# Fitting an antibody to ribosomal protein uL22

How does an antibody hold a surface where positive charges surround an oily patch? Arginine and lysine favor water or acidic partners, while leucine, phenylalanine and proline favor burial. Our site, on the cyanobacterial large ribosomal subunit protein uL22, presents both kinds.

The target sequence: MIKVKAQAKWIKISPRKLGRVLELVRGKLAVEALRLLGFMPQKGARILEKVVKSALANAKNNYKLGEGDLLVTEAYVNKGITMRRWQPRARGRIDPVKKRTSHVTVWVSPRPTPAPSEKGPATGQAKRKGKGAGKKRPKEEG

The starting antibody Fv: VH: EVQLVESGGGLVQPGGSLRLSCAASGFTDDDGWMSWVRQAPGKGLEWVSVIYDDGDTYYADSVKGRFTISRHNSKNTLYLQMNSLRAEDTAVYYCARGWGLKEVWGQGTTVTVSS VL: DIVMTQSPSFLSASVGDRVTITCRASQGIDYKLAWYQQKPGKAPKLLIYAASYLASGVPSRFSGSGSGTEFTLTISSLQPEDFATYYCQQFEDWSSWTFGQGTKLEIK

Predicted starting complex, target first:
């Protein structure tokens, strides 16, 4: 399976804050992810928008893949170095503070062939389809 | 679950000052935005000020130089210092906070500037 | 400043009708638009974000569309509780938020 990645390293945003933004884009079409990230007025969203755009460009340039059918199949943050900075305090004292950094990785892949057999819920409960197919794709998306 | 409660509104003479507070419950960290939006009686919504997760602040032209937005994350409180108040500042003042795709508004506090 | 202009300013419709409210930006804002509902005496409530995504808890009869400079909020089958004033807001300019002037919807 073709997987195309892009990374940003040494980001001066904590892994927790970036992780919360990543949760919103996992499993989405990359173009939908860009739309959501572009709407969010947060520093982490701007960085991730650039990373997703870079992944799409890599997919187009290196694998000739169309942007409209790419999913964000993996997105994760790793801890970078923790920088120790000093803040001024009273009487000329300085206190140490921790400044966490992050590395973010985004992978995009072509979506599986859309199944037109996403059957209408003529039965209302019809979306239990994954049970009979085994444990393959539904687990990976979870 | 997350609730915002504004306070500090009241009646004040032109040229006076007020400080509005917005206390949050159930939400202690914020990597999004916090904002003040006001609504004069019978009028539409008017943005007043915003503070972002990196600490940057911005103001509507109508309040620039008179109002100051600030926050204390350890106290989970947003402030609006309003100086040199004018009659046209009379409004209900709402605070709002956004994080990711979530957004919460307070009930508003009324500011009346009258001679 | 990016000026947001709503049309119409006032709208009267019957329960069950399809209602459309439009919002125009004075310059391109891509999809960086939100729709709010405000009932009398209450704070605004987010309905639509990023032009077309429903906020949590918003009924599916609400929908948003558009990009660039022209945006539409549609209520597919108007209900009595939809009486409210509706506002659009742009998020393109982080330094200067702007709201549309509002559209008051009456149910008749």
């Amino acid at each position: 399976m073709i997987k195309v990645k892009a990374q940003a390293k040494w980001i001066k945003i904590s892994p927790r804050k970036l992780g919360r933004v990543l949760e919103l884009v996992r499993g989405k079409l990359a173009v939908e992810a860009l739309r959501l990230l572009g709407f969010m007025p947060q520093k982490g969203a701007r960085i991730l928008e650039k990373v997703v755009k870079s992944a799409l460009a890599n997919a187009k340039n290196n694998y000739k893949l169309g942007e409209g059918d790419l999913l964000v199949t993996e997105a994760y943050v790793n801890k970078g170095i923790t920088m120790r900075r000093w803040q001024p305090r009273a009487r000329g004292r300085i206190d140490p503070v921790k400044k966490r950094t992050s590395h973010v990785t985004v992978w995009v892949s072509p979506r599986p062939t859309p199944a037109p057999s996403e059957k209408g819920p003529a039965t209302g409960q019809a979306k239990r389809k994954g049970k009979g197919a085994g444990k393959k794709r539904p687990k990976e998306e979870g | 679950e997350v609730q915002l409660v504004e306070s500090g509104g009241g009646l004040v003479q032109p040229g006076g000052s007020l400080r509005l507070s917005c206390a949050a419950s159930g939400f202690t960290d914020d990597d999004g935005w916090m904002s003040w939006v006001r609504q004069a009686p019978g009028k539409g919504l008017e943005w007043v000020s915003v503070i972002y997760d990196d600490g940057d602040t911005y103001y509507a032209d109508s309040v620039k130089g008179r109002f100051t937005i600030s926050r204390h994350n350890s106290k989970n409180t947003l402030y609006l210092q309003m100086n040199s108040l004018r009659a046209e500042d009379t409004a209900v003042y709402y605070c709002a906070r956004g994080w990711g795709l979530k957004e919460v508004w307070g009930q508003g506090t009324t500011v009346t500037v009258s001679s | 400043d990016i000026v947001m202009t709503q049309s119409p300013s006032f709208l009267s419709a019957s329960v069950g009708d399809r209602v459309t409210i439009t919002c125009r930006a004075s310059q391109g804002i891509d999809y960086k638009l939100a729709w709010y509902q405000q009932k009398p005496g209450k704070a605004p409530k987010l309905l639509i974000y990023a032009a077309s995504y429903l906020a949590s808890g918003v009924p599916s009869r609400f929908s948003g569309s558009g990009s660039g400079t022209e945006f539409t909020l549609t209520i597919s089958s108007l209900q009595p509780e939809d009486f409210a004033t509706y506002y659009c807001q742009q998020f393109e300019d982080w330094s200067s938020w702007t709201f549309g002037q509002g559209t008051k919807l009456e149910i008749k």

All structures and binding changes here are computed predictions, not observations. H: and L: mark the antibody's heavy and light chains, each numbered sequentially, and residues without a prefix belong to the target. Each trial mutates the template, the best design so far, and replaces it only by ranking higher.

## 1. L:Trp94

What does arginine in place of L:Trp94 do? The tryptophan, in CDR-L3, lies against Pro41, Gln42 and Arg46.

The design ranks higher and becomes the template. Arginine touches Pro41, Lys43 and Arg46 and hydrogen-bonds to the Pro41 backbone. Its flexible reach and that bond may outweigh the cost of another positive charge.

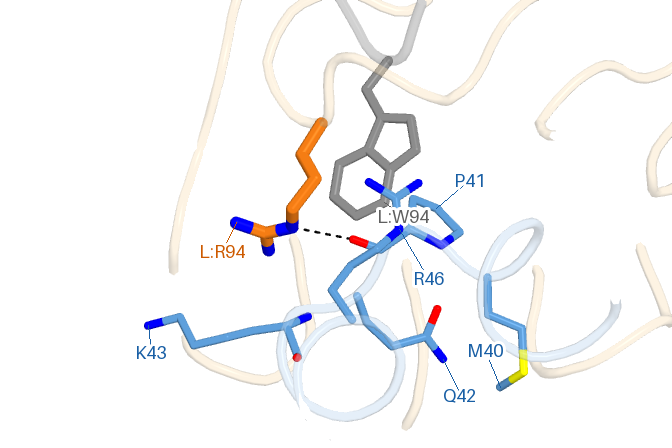
Arginine in place of L:Trp94 near Pro41, Lys43 and Arg46, with the old side chain gray, the new orange and the target blue. Each close-up shows one of several predicted models, with close polar atoms joined by dashes; some don't hold up in repeat predictions, and the text doesn't count them.

## 2. H:Trp33 and L:Asp93

How about serine in place of H:Trp33 and asparagine in place of L:Asp93? The tryptophan rests on Pro41, and the aspartate has no lasting contact.

Computed binding goes down sharply. Serine still meets Pro41 and asparagine stays unengaged, but H:Asp54 loses its salt bridge to Lys43. Neither mutation can be blamed individually.

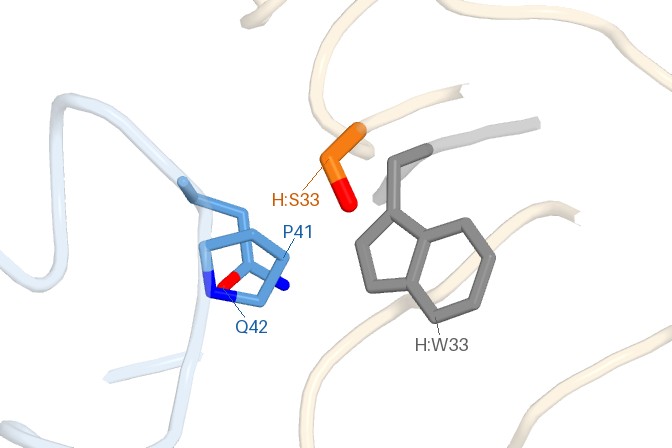
Serine in place of H:Trp33, with Pro41 and Gln42.

## 3. H:Asp30 and H:Asp54

What follows from glutamate in place of H:Asp30 and alanine in place of H:Asp54? The first aspartate forms salt bridges with Arg16 and Lys17, the second with Lys43.

This ranks worse. Glutamate finds no stable partner, and alanine only grazes Lys17. The missing bridges are the likely cost, and keeping a charge evidently need not keep its pairing.

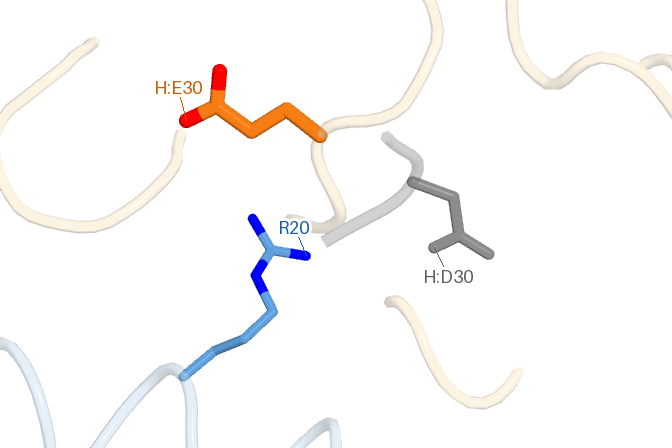
Glutamate in place of H:Asp30 near Arg20, with the old binder overlaid on the new pose.

## 4. H:Tyr52, H:Asp54 and H:Gly100

Where do threonine in place of H:Tyr52, glycine in place of H:Asp54 and serine in place of H:Gly100 lead? Tyrosine covers Pro41 and Gln42, aspartate pairs with Lys43, and glycine skims Leu24, Phe39, Met40 and Gln42.

The variant ranks far lower, with no reliable binding pose. Removing a ring and a salt bridge together may leave CDR-H2 too little grip.

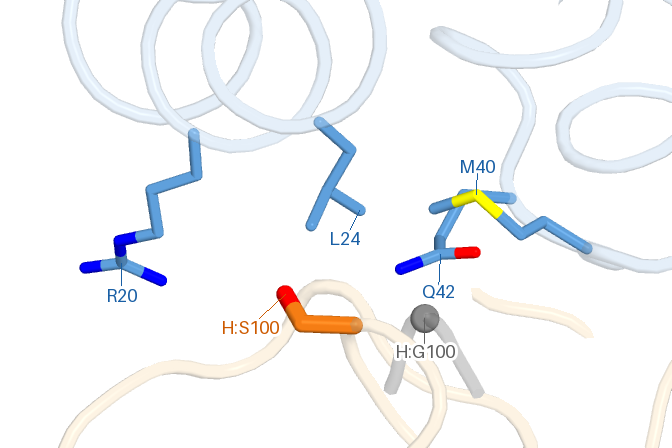
Serine in place of H:Gly100, with Arg20, Leu24, Met40 and Gln42.

## 5. H:Asp53, L:Asp30 and L:Arg94

What about threonine in place of H:Asp53, serine in place of L:Asp30 and glycine in place of L:Arg94? H:Asp53 touches Lys17 and bonds to it through backbone, L:Asp30 sits near the like-charged Glu49, and arginine spans Pro41, Lys43 and Arg46.

Predicted binding falls steeply, and the placement is uncertain. Any relief near Glu49 is probably outweighed by the contacts removed.

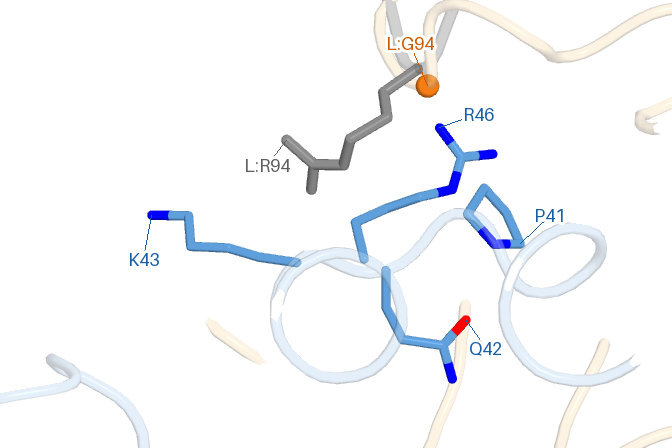
Glycine in place of L:Arg94, overlaid on the earlier pose beside Pro41, Lys43 and Arg46.

## 6. H:Tyr52, H:Gly100 and H:Leu101

How do tryptophan in place of H:Tyr52, aspartate in place of H:Gly100 and tyrosine in place of H:Leu101 fare? Tyrosine contacts Pro41 and Gln42, glycine brushes the patch around Phe39, and leucine meets Leu36.

They rank much worse, leaving no trustworthy pose. The larger rings may crowd the interface, and burying aspartate among oily groups would be costly.

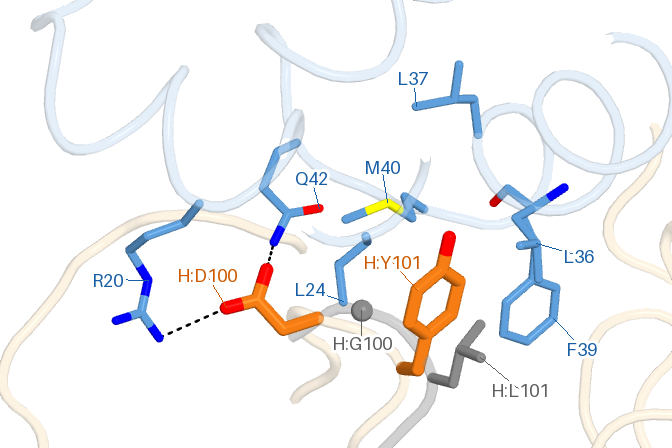
Tyrosine in place of H:Leu101 and aspartate in place of H:Gly100, near Leu24, Leu36, Phe39 and Met40.

## 7. H:Trp99 and L:Phe91

What happens with glutamate in place of H:Trp99 and isoleucine in place of L:Phe91? Tryptophan leans on Arg20, while phenylalanine touches Phe39 and Pro41 and makes a backbone hydrogen bond to Arg46.

The design ranks lower. In a shifted pose, glutamate forms no steady bridge to Arg20 and isoleucine keeps only Phe39. Either loss of packing could matter.

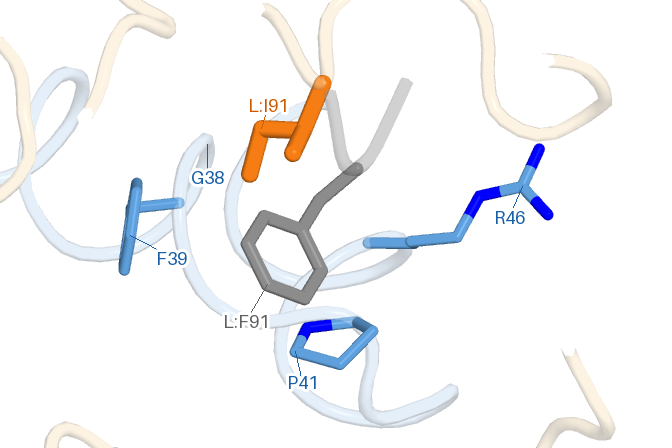
Isoleucine in place of L:Phe91, with Phe39, Pro41 and Arg46.

## 8. H:Trp99 and L:Tyr31

What comes of aspartate in place of both H:Trp99 and L:Tyr31? These rings lie against Arg20 and Arg35, respectively.

Computed binding drops a long way, and no pose is dependable. A ring offers arginine a broad face, which a short acid seemingly cannot replace just by being nearby.

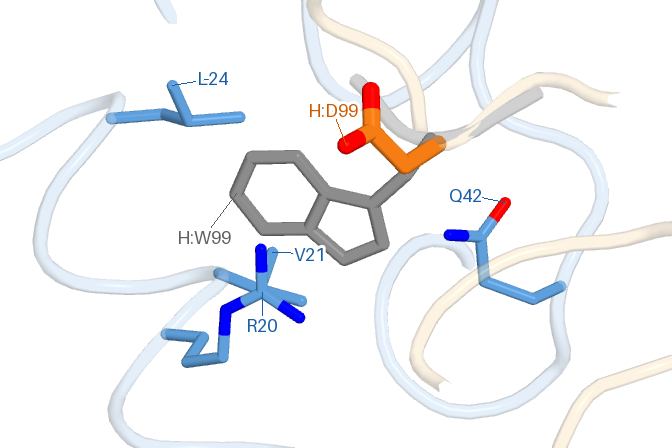
Aspartate in place of H:Trp99, overlaid on the earlier pose near Arg20 and Gln42.

## 9. H:Gly98, H:Gly100 and L:Phe91

What if we put leucine in place of both H:Gly98 and H:Gly100, and tyrosine in place of L:Phe91? H:Gly98 has no regular partner, H:Gly100 hardly reaches the oily patch, and phenylalanine contacts Phe39, Pro41 and Arg46.

The design ranks better, and all three mutations enter the template. As the pose adjusts, H:Leu98 covers Phe39 and Pro41, H:Leu100 meets Arg20, Val21, Leu24 and Gln42, and tyrosine retains Phe39. CDR-H3 plausibly buries more nonpolar surface, though the credit cannot be divided.

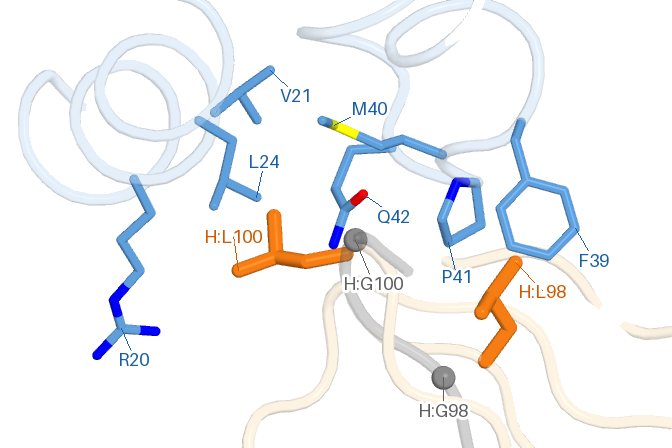
Leucine in place of H:Gly98 and H:Gly100, with Val21, Leu24, Phe39 and Pro41.

## 10. L:Tyr91

What does isoleucine in place of L:Tyr91 do alone? The tyrosine sits against Phe39.

It ranks far worse. Isoleucine still touches Phe39, but the pose moves: L:Leu46 leaves Phe39, and L:Tyr31 loses a hydrogen bond to the Leu34 backbone. As trial 7 also suggests, a flat ring seems to seat the light chain better than a branched side chain.

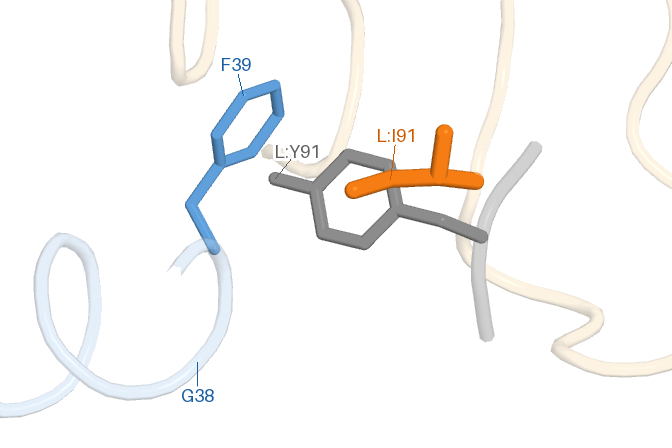
Isoleucine in place of L:Tyr91, beside Gly38 and Phe39.

## 11. H:Asp29, H:Gly32 and H:Asp53

How about tryptophan in place of H:Asp29, leucine in place of H:Gly32 and glutamate in place of H:Asp53? H:Asp29 pairs with Arg20, while the other two lightly touch the loop around Pro41.

Modelled binding goes down substantially. Neither tryptophan nor leucine settles on the target, glutamate moves to Lys17, and H:Asp30 loses its bridge to that lysine. CDR-H1 appears to trade charge pairs for unused bulk.

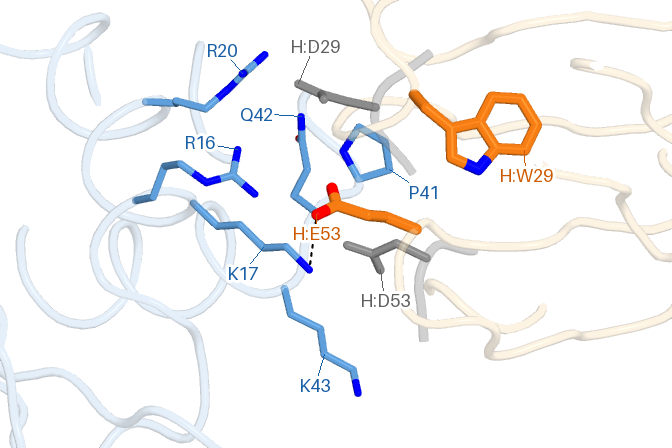
Glutamate in place of H:Asp53 and tryptophan in place of H:Asp29, with Arg16, Lys17, Arg20 and Lys43.

## 12. H:Trp33 and L:Glu92

Where does serine in place of H:Trp33 take us when paired with lysine in place of L:Glu92? Tryptophan touches Pro41, and glutamate has no persistent contact.

This pair ranks higher and joins the template. Serine keeps Pro41, lysine remains unengaged, and a shift brings L:Arg94 against Arg46. These contacts do not clearly explain the gain. Trial 2 had the same serine with another partner mutation and template, so context seems to matter.

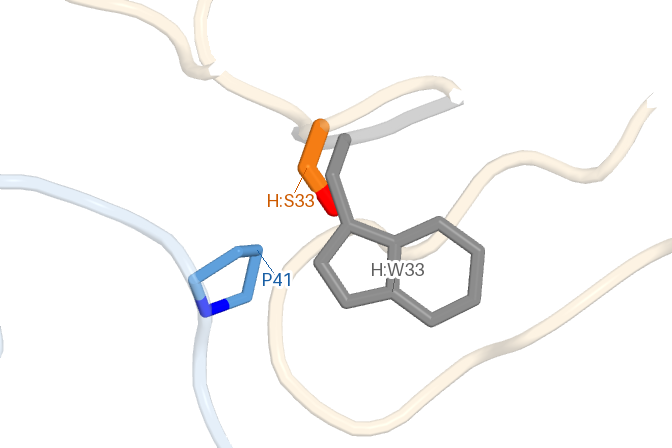
Serine in place of H:Trp33, beside Pro41.

## 13. H:Ser33

What changes with glycine in place of H:Ser33, which rests on Pro41?

The ranking is about level, so serine stays. The pose shifts and glycine scarcely reaches Pro41, suggesting that this side chain now contributes little.

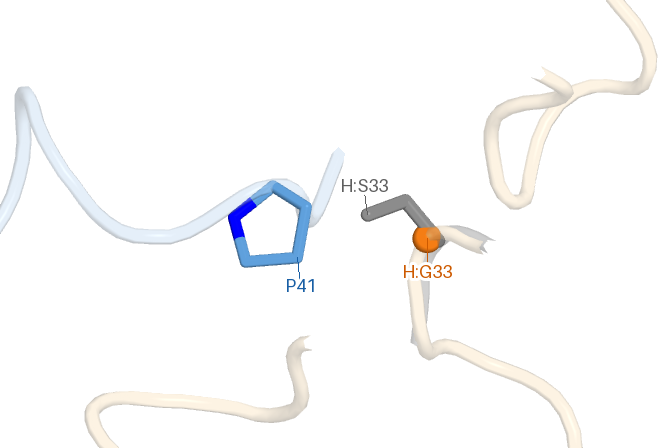
Glycine in place of H:Ser33, beside Pro41.

## 14. H:Asp53 and L:Tyr53

How do asparagine in place of H:Asp53 and tryptophan in place of L:Tyr53 compare? Aspartate touches Gln42 and hydrogen-bonds to the Lys43 backbone, while tyrosine covers Arg35 and Leu36.

Computed binding goes down. Asparagine keeps the bond but loses Gln42, and tryptophan exchanges Leu36 for Glu32. Lost charge or poorer nonpolar packing could be responsible.

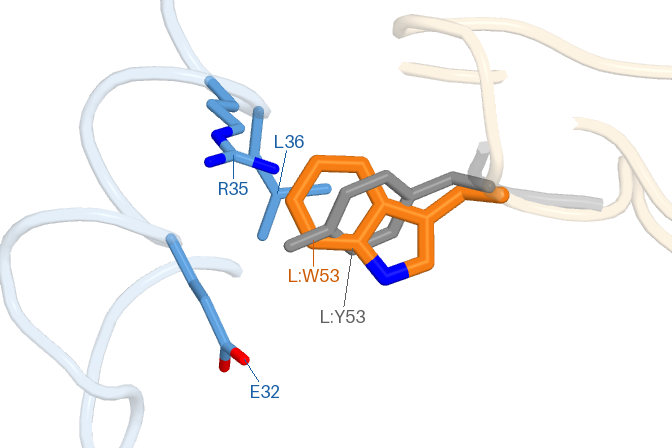
Tryptophan in place of L:Tyr53, with Glu32, Arg35 and Leu36.

## 15. H:Leu98, H:Trp99 and L:Lys92

What results from threonine in place of H:Leu98, glutamine in place of H:Trp99 and glutamate in place of L:Lys92? Leucine contacts Phe39 and Pro41, tryptophan meets Arg20, and lysine has no steady partner.

The design ranks much the same, and the template stands. Threonine keeps both contacts, glutamine only brushes Arg20, Pro41 and Gln42, and glutamate stays unengaged. None of the replaced residues looks indispensable, although opposing effects could cancel.

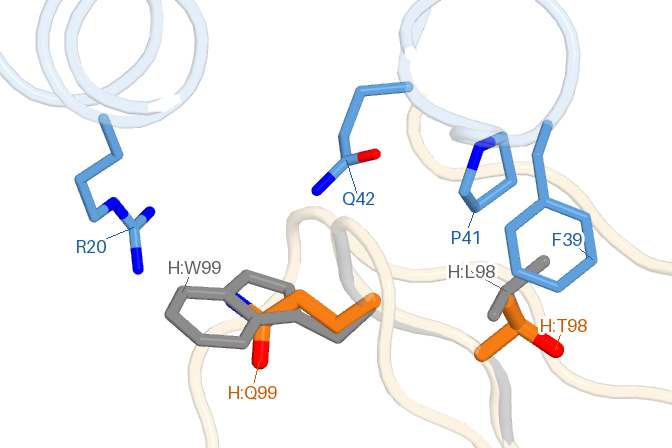
Threonine in place of H:Leu98 and glutamine in place of H:Trp99, with Arg20, Phe39 and Pro41.

## 16. H:Asp53 and H:Leu100

What about asparagine in place of H:Asp53 with arginine in place of H:Leu100? Aspartate engages Gln42 and Lys43, and leucine nestles against Arg20, Val21 and Leu24.

The variant ranks far lower and has no credible pose. Arginine would put positive charge into an oily spot beside Arg20, a likely penalty, though asparagine may share the blame.

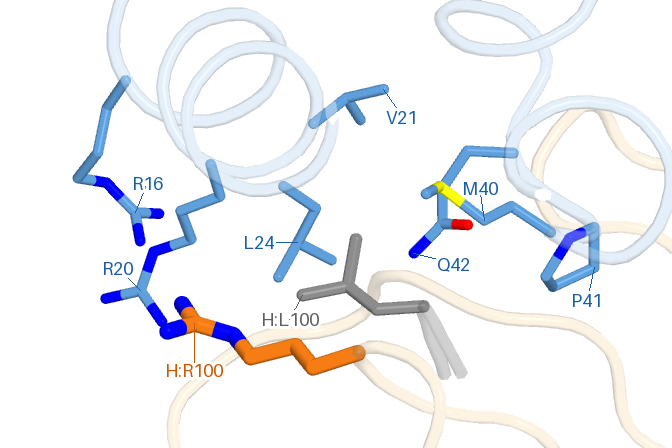
Arginine in place of H:Leu100, overlaid on the earlier pose near Arg20, Val21 and Leu24.

## What this target wants

The best design comes from trial 12 and ranks far above the start, with a confidently predicted interface. It carries H:Ser33, H:Leu98, H:Leu100, L:Tyr91, L:Lys92 and L:Arg94.

Its sequence: VH: EVQLVESGGGLVQPGGSLRLSCAASGFTDDDGSMSWVRQAPGKGLEWVSVIYDDGDTYYADSVKGRFTISRHNSKNTLYLQMNSLRAEDTAVYYCARLWLLKEVWGQGTTVTVSS VL: DIVMTQSPSFLSASVGDRVTITCRASQGIDYKLAWYQQKPGKAPKLLIYAASYLASGVPSRFSGSGSGTEFTLTISSLQPEDFATYYCQQYKDRSSWTFGQGTKLEIK

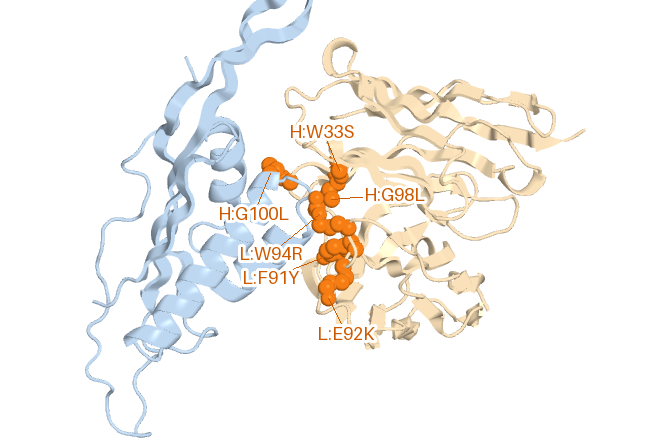
The final complex, with the target pale blue, the binder pale orange and side chains that differ from the start as orange spheres.

The predictions favor covering the oily center, from Val21 and Leu24 to Leu36, Phe39 and Pro41, with H:Leu100, H:Leu101 and an uncharged side chain at H:98. Phe39 also meets L:Leu46 and L:Tyr49, and it prefers an aromatic ring at L:91. L:Tyr31 and L:Tyr53 lie along Arg35.

At the rim, they favor aspartates at H:29 and H:30 for Arg16, Arg20 and Lys17, and at H:31 and H:53 near Gln42. Arginine improves on tryptophan at L:94, though it ends up close to the like-charged Arg46. H:33 can be small in the final setting.

Isoleucine at L:91 is the clearest thing to avoid. Combined mutations also argue, less directly, against charge at H:100, acids at H:99 and bulk replacing the CDR-H1 salt bridges.